The binder covers a mostly helical surface of a hemerythrin-like domain-containing protein from Salinimicrobium. Leucines, a histidine and a tryptophan lie among charged side chains there, with loops from both ends of the chain at the margins. The binder is a helical miniprotein of 88 residues.

Target sequence: MTKPIVRHEALKPLSRDHHHGLLLCWKIREGIKKQVSPARIKNYTDYFFTSQLRPHFRFEEREIFPLLGSYHSMKERAVNEHRRLEFLFKEEASVEIFTAIETELNRHIRFEERELFQELQKTASKEALQNITNKEEEVRTPDPEDWDDKFWLKEES

Starting binder sequence: SKEALRELAKEAKYILIDYVLDLYDDDGEGIEKTDLYQLSDYLPNASSKFLKKVAKKIKELKKSDDREEQKKIIKEIVKIYKKEKKKQ

Co-folded model of the target and the binder:
Amino acid sequence: MTKPIVRHEALKPLSRDHHHGLLLCWKIREGIKKQVSPARIKNYTDYFFTSQLRPHFRFEEREIFPLLGSYHSMKERAVNEHRRLEFLFKEEASVEIFTAIETELNRHIRFEERELFQELQKTASKEALQNITNKEEEVRTPDPEDWDDKFWLKEES
Amino acid sequence: SKEALRELAKEAKYILIDYVLDLYDDDGEGIEKTDLYQLSDYLPNASSKFLKKVAKKIKELKKSDDREEQKKIIKEIVKIYKKEKKKQ
Repeated sequence: MTKPIVRHEALKPLSRDHHHGLLLCWKIREGIKKQVSPARIKNYTDYFFTSQLRPHFRFEEREIFPLLGSYHSMKERAVNEHRRLEFLFKEEASVEIFTAIETELNRHIRFEERELFQELQKTASKEALQNITNKEEEVRTPDPEDWDDKFWLKEES
Repeated sequence: SKEALRELAKEAKYILIDYVLDLYDDDGEGIEKTDLYQLSDYLPNASSKFLKKVAKKIKELKKSDDREEQKKIIKEIVKIYKKEKKKQ
């Protein structure tokens, strides 16, 4: 197939956030498949959005996207997708909303990893990339695995 | 040490999900995406017995920069995982 995605060290923490996002998408699919009540799924997506995803979006908008330039089309797309996802996470619990979150978050992460981050690595200076590392130390997030109601796992009968 | 095995499991989790990202246009022959998600979710809380069985393979995977080599190693780890789950 192709060679593995090459990532600058400064972007690896952001990619790890994206890995947790992809796991969220899988957890949502499992909840829908198992017909878990929407309220249980919503409790986790609220937790994940507030503790992980919203701070991640704000960091990207403040520290990452400006490095692409003020009128870059990838920046416009990423910000639009952030606003769309924020809307979805705030909506009432429903299978329709969860399906949209799963699909759209997956697509958004793939866009950032395969296209946006690759462009950034080609164009950003060494100083800009080092500054990302320094700024990443300011972000504090709970462990997404620290959650009691693991509805995506098989329940004991 | 238990701490070393836990760090290795965290690294393996990220490598597996990163491999899923590369499967966007790949046929994924022999590797199901859901198997990779299940394994990735399991690894942080995996038994020491399981981690000891796969530790060498995870270290080889971590050092690999060849996609076909990575695929072979991942298939082996998934096979071990599925065998362990069947015994339970």

All structures and effects here come from comparing computer predictions of the interface, and none is measured. Each variant is made from, and compared with, the parent, meaning the best design so far. Edited residues always belong to the binder, and the residues they contact belong to the target.

Binder Tyr14 rests against target Arg16 and His19, while Lys33 sits near the like charge of target Arg110. What does p.Tyr14Gln + p.Lys33Trp do?

Result: Predicted binding is much weaker, and the binder cannot be placed reliably. Lost aromatic packing or the bulk of tryptophan could be responsible, but the two are not separated.

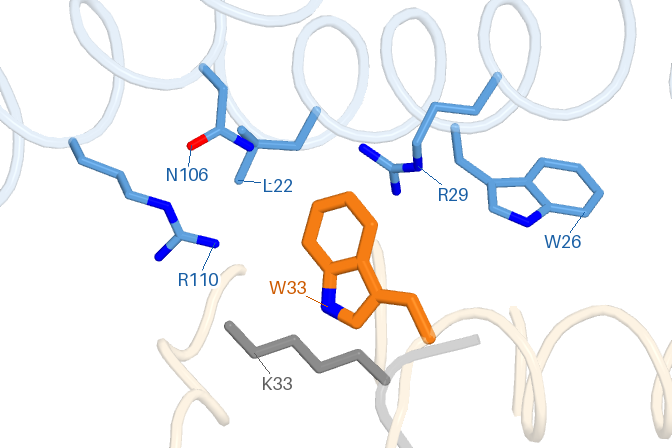
The p.Lys33Trp edit near target Trp26, Arg29 and Arg110, with the old side chain gray, the new one orange and target residues blue. These views use one predicted model apiece and draw its polar contacts as dashes; the text counts only contacts that most of the models share.

Leu23, in the binder's first helix, grazes target Arg114, and loop residue Asp26 lies against target Met1. How does p.Leu23Ile + p.Asp26Tyr fare?

Result: It ranks far worse. Without a trustworthy model of the complex, contacts cannot show which edit matters.

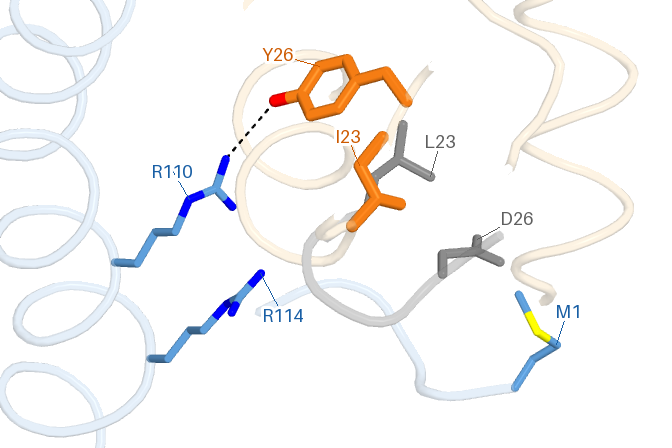
The p.Leu23Ile + p.Asp26Tyr edits with target Met1, Arg110 and Arg114.

Binder Tyr24 leans on target Arg110 and Arg114. What follows from p.Tyr24Phe, which removes its hydroxyl?

Result: The predicted effect is strongly negative, and the binding position becomes uncertain. The hydroxyl may suit the polar surroundings of the arginines, although no specific hydrogen bond accounts for this.

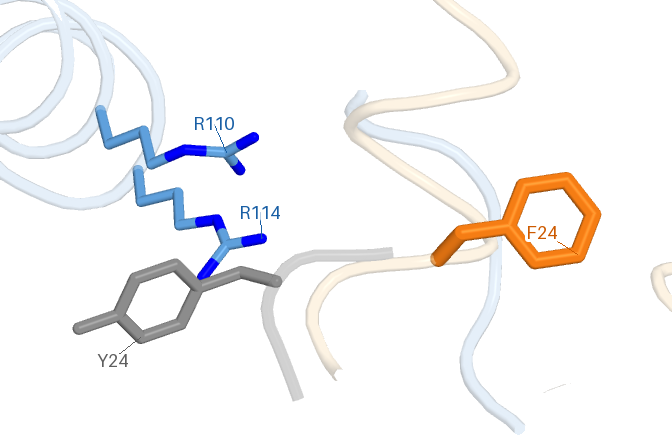
The p.Tyr24Phe edit, overlaid on the parent's pose, with target Arg110 and Arg114.

Binder Leu21 nestles against target Leu22, Arg110 and Glu113, and its backbone hydrogen-bonds to Arg110 and Arg114. Binder Arg67, in the fourth helix, touches target Pro4. What is the effect of p.Leu21Phe + p.Arg67Lys?

Result: This variant is expected to be a much weaker binder, with no dependable placement. A ring may fit the leucine's site poorly, though the lysine could also contribute.

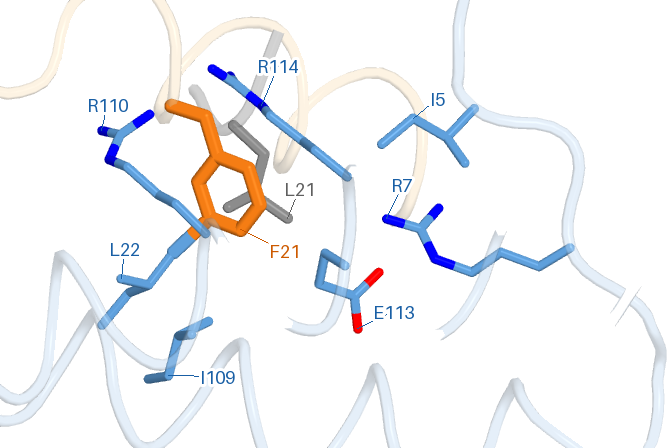
The p.Leu21Phe edit among target Leu22, Arg110, Glu113 and Arg114.

In the first helix, the backbone of Val20 hydrogen-bonds to target Arg110, and Asp22 brushes target Pro4, Ile5 and Arg114. How does p.Val20Phe + p.Asp22Leu compare?

Result: It ranks far worse and yields no convincing complex. Adding hydrophobic bulk and removing an acid near the target's arginines is a possible cause.

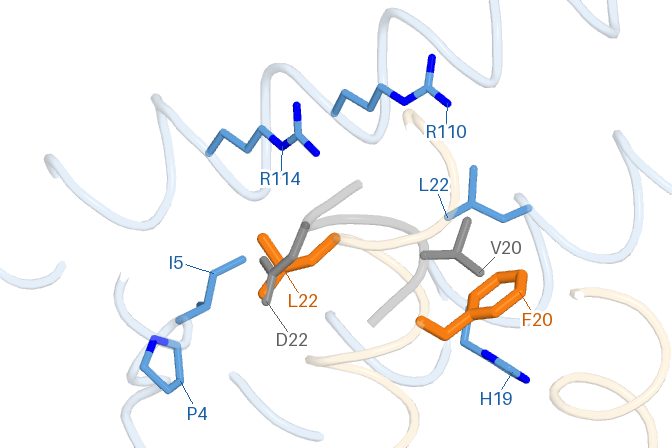
The p.Val20Phe + p.Asp22Leu edits with target Pro4, Ile5, Arg110 and Arg114.

Gln38, in the binder's second helix, lies against target Trp26. What happens with p.Gln38Val?

Result: The edit is predicted to be very harmful, leaving the binder's position unresolved. Short, branched valine may reach the ring less well, and it is less suited to a helix.

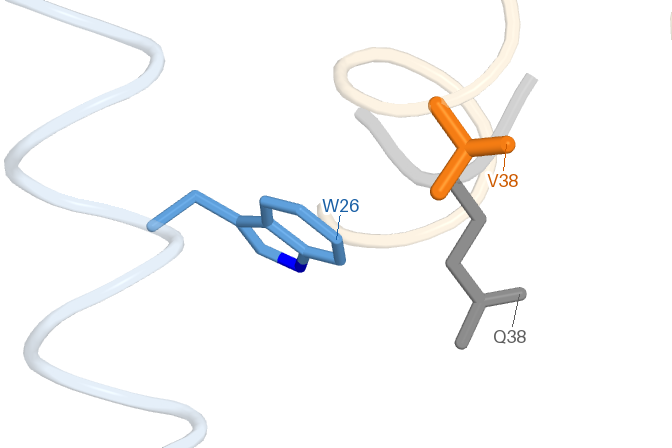
The p.Gln38Val edit beside target Trp26.

Ser40, in the same helix, makes only glancing contact with target Leu23. What does the added methyl group of p.Ser40Thr do?

Result: Predicted binding is much weaker, again without a reliable arrangement. The contacts do not explain so large an effect, which may mean that the starting complex is only marginally favored.

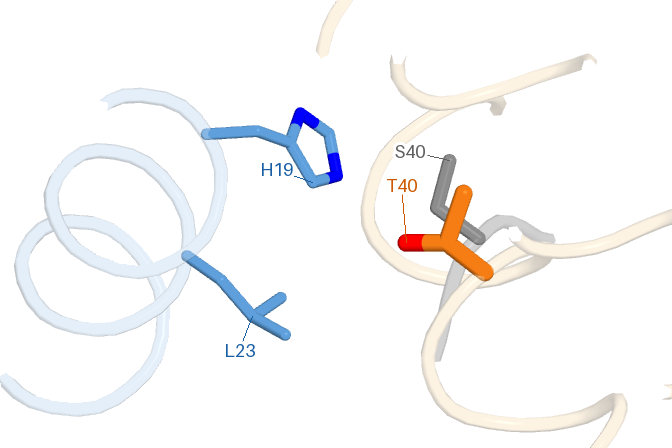
The p.Ser40Thr edit with target His19 and Leu23.

Binder Asp18 forms a salt bridge with target Arg7, and Asp26 touches target Met1. Where does p.Asp18Met + p.Asp26Glu rank?

Result: It ranks far worse, and no binding mode is well supported. Giving up the charge pair may matter, but neither edit is isolated. The starting design remains the parent.

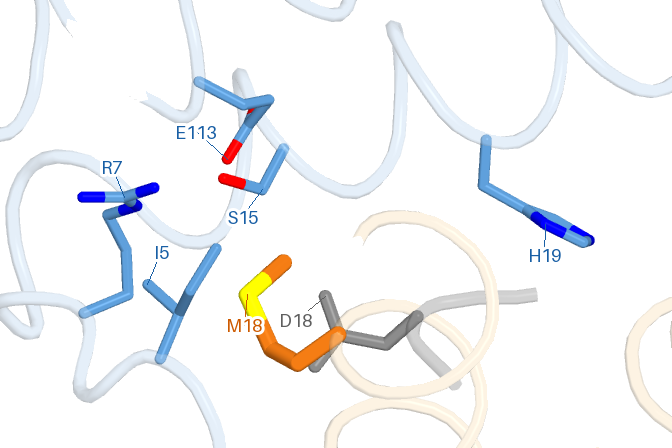
The p.Asp18Met edit with target Ile5, Arg7 and His19.

Thr34, in the second helix, just reaches target Trp26 and Glu30, while loop residue Asn45 has no consistent partner. What comes of p.Thr34Glu + p.Asn45Arg?

Result: The predicted effect is positive, and this variant becomes the parent. Glu34 packs against target Trp26 and hydrogen-bonds to it, despite the nearby negative charge of target Glu30. Arg45 meets target Leu153. Longer side chains appear to span gaps left by the shorter ones, though neither edit can be credited alone.

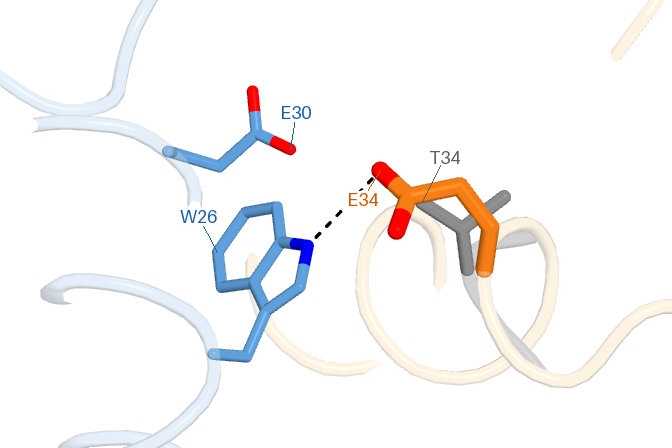
The p.Thr34Glu edit with target Trp26 and Glu30.

In this parent, Asp18 pairs with target Arg7 and also hydrogen-bonds to target His19. What does p.Asp18Met do by itself?

Result: Predicted binding is weaker. Met18 trades those polar contacts for packing against target Ile5. Its neighbors shift too: binder Glu11 gains a salt bridge to target Arg16, but binder Tyr14 leaves target His19 and binder Ile17 leaves target Leu23. The long, nonpolar side chain may disturb how the first helix sits.

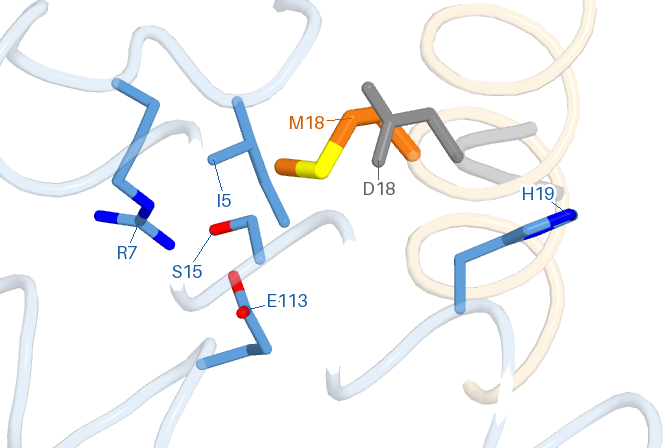
The p.Asp18Met edit near target Ile5, Arg7, Ser15 and His19.

How does p.Asp18Ser fare, replacing the same partner of target Arg7 and His19 with a small, uncharged residue?

Result: It is predicted to be harmless, ranking about level, and is not kept. Ser18 only skims target His19, while binder Leu21 loses its contact with target Ile5 and its backbone bond to target Arg110. The salt bridge thus seems dispensable, and small size or polarity may count for more than charge.

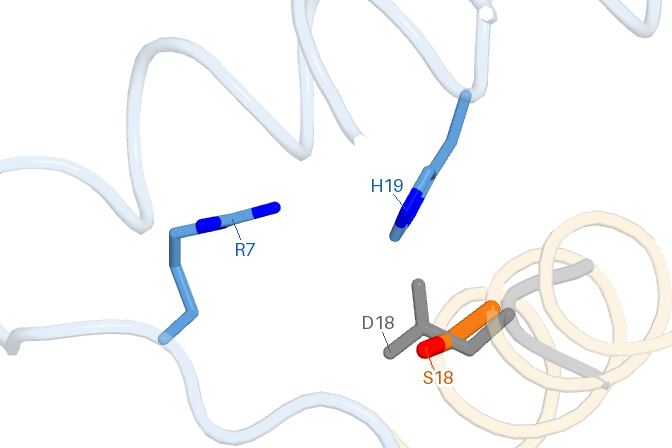
The p.Asp18Ser edit with target Arg7 and His19.

Binder Gln38 still rests on target Trp26. What happens when p.Gln38Glu turns its amide into an acid?

Result: The variant is expected to be a stronger binder and becomes the parent. Glu38 keeps the tryptophan contact, and binder Glu34 gains a salt bridge to target Arg29. Unlike valine, glutamate preserves the length and shape of glutamine. The benefit may be indirect, since the new contact appears one helical turn from the edit.

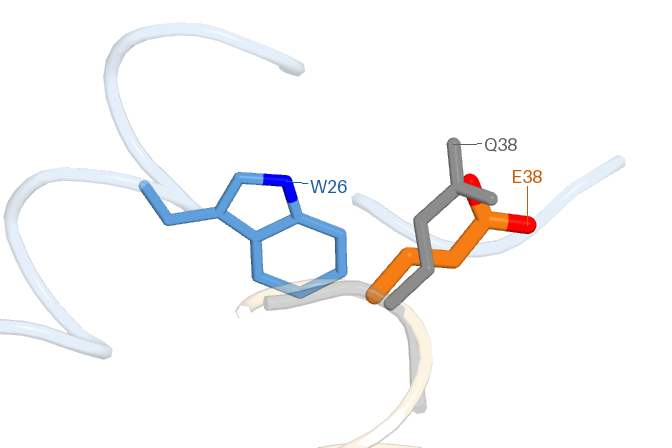
The p.Gln38Glu edit beside target Trp26.

With Asp18 bonded to target Arg7 and His19, and Arg67 against target Pro4, what is the effect of p.Asp18Met + p.Arg67Tyr?

Result: The predicted effect is neutral, and the parent stays. Met18 lies against target His19 and Glu113, while Tyr67 packs against target Thr2 and forms a backbone-to-backbone hydrogen bond with it. Binder Lys13 gains a hydrogen bond to target His19, but binder Glu38 loses target Trp26. Gains and losses may cancel, although the tyrosine is not tested alone.

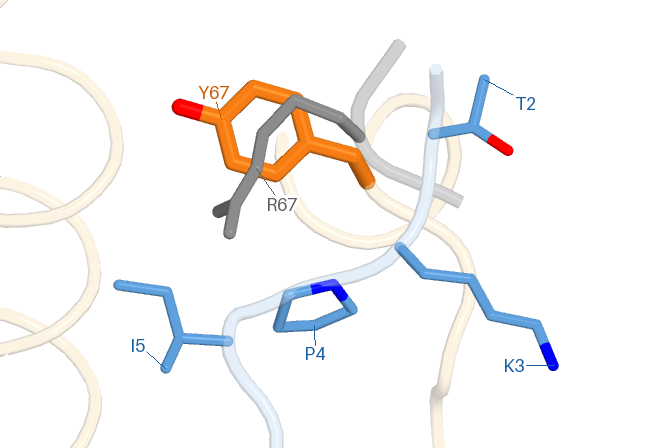
The p.Arg67Tyr edit with target Thr2, Lys3, Pro4 and Ile5.

Binder Leu21 sits against target Leu22 and Arg110, with backbone bonds to Arg110 and Arg114. Binder Asp65, in a loop, lightly touches target Pro4. How does p.Leu21Phe + p.Asp65Thr rank?

Result: It ranks worse. Phe21 additionally reaches target Ile5, Ile109 and Glu113 but loses the backbone bond to Arg110, while Thr65 remains peripheral. The ring may push the helix out of hydrogen-bonding position, so that wider contact brings no benefit. Both variants carrying Phe21 rank below their parents, though each includes another edit.

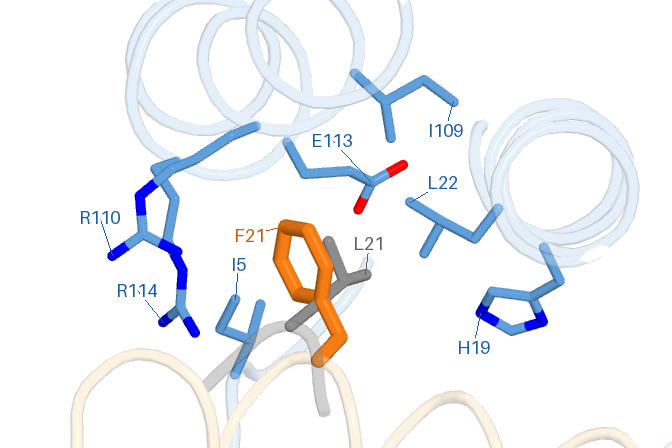
The p.Leu21Phe edit among target Ile5, Leu22, Ile109, Arg110 and Glu113.

Asp41, in the second helix, touches target Trp26 and hydrogen-bonds to target Trp152, close to the like charge of target Glu145. What does p.Asp41Val do?

Result: Predicted binding is much weaker. Val41 still touches Trp26, but its side chain cannot accept the hydrogen bond from Trp152. That bond seems to be worth more than relief from charge repulsion, and valine's poor fit in helices may add to the cost.

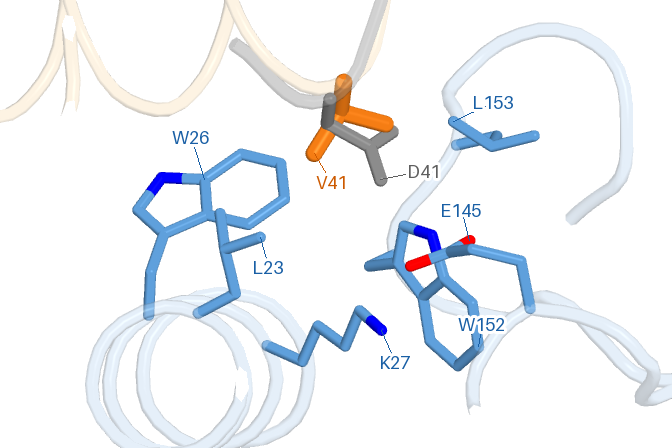
The p.Asp41Val edit with target Trp26, Glu145 and Trp152.

Binder Asp26 now has no lasting contact, while Glu34 bonds to target Trp26 and Arg29 near target Glu30. What follows from p.Asp26Ser + p.Glu34Asp?

Result: Predicted binding is about the same, and neither edit is carried forward. Ser26 finds no steady partner either. Asp34 keeps the salt bridge to Arg29 and packs against Trp26 without the hydrogen bond, suggesting that either acid can serve here.

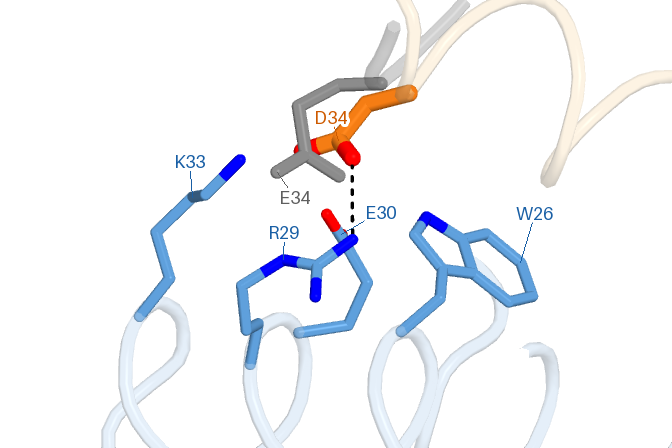
The p.Glu34Asp edit with target Trp26, Arg29 and Glu30.

Asp18 still engages target Arg7 and His19. How does p.Asp18Met alone fare now that the parent carries Glu38?

Result: It is predicted to be harmful. Met18 again turns to target Ile5. Binder Tyr19 and Asp22 gain contact with target Pro4, but binder Tyr14 and Ile17 once more lose target His19 and Leu23, respectively. These losses do not appear in the neutral variant that pairs Met18 with Tyr67, which supports disturbed helix packing as the likely cost.

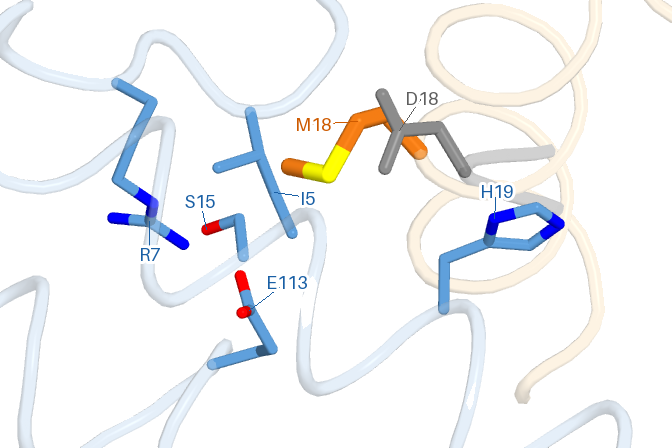
The p.Asp18Met edit with target Ile5, Arg7, His19 and Glu113.

The best design overall carries p.Thr34Glu + p.Gln38Glu + p.Asn45Arg. It ranks far better than the start, and its interface is predicted with confidence.

Final binder sequence: SKEALRELAKEAKYILIDYVLDLYDDDGEGIEKEDLYELSDYLPRASSKFLKKVAKKIKELKKSDDREEQKKIIKEIVKIYKKEKKKQ

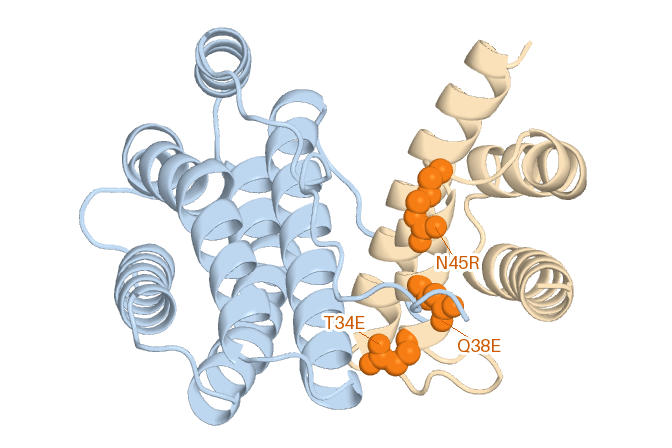
The whole final complex, with the target pale blue, the binder pale orange and the side chains that differ from the start as orange spheres.

On this target, the predictions favor a nonpolar core bordered by polar contacts. In the binder's first helix, Tyr14, Ile17 and Leu21 cover the patch around target His19, Leu22 and Leu23. Leucine appears the better size at position 21, where the backbone bonds to target Arg110 and Arg114, and tyrosine is preferred to phenylalanine at position 24. Position 18 favors a short polar residue, either aspartate or serine.

In the second helix, the predictions favor surrounding target Trp26 with binder Tyr37 and acidic side chains: an acid at position 34 to pair with target Arg29, glutamate at 38, and aspartate at 41 to bond with target Trp152. Binder Arg45 extends the interface to target Leu153, although its own contribution is unknown.

The predictions argue against valine at binder positions 38 and 41, methionine alone at 18, and probably phenylalanine at 21. Threonine at 40 is also disfavored, but, like the edits to phenylalanine at 24 and valine at 38, it is tested only in the seemingly fragile starting design. Overall, they favor side chains that reach the target while preserving its hydrogen bonds to the binder over those that simply add hydrophobic surface.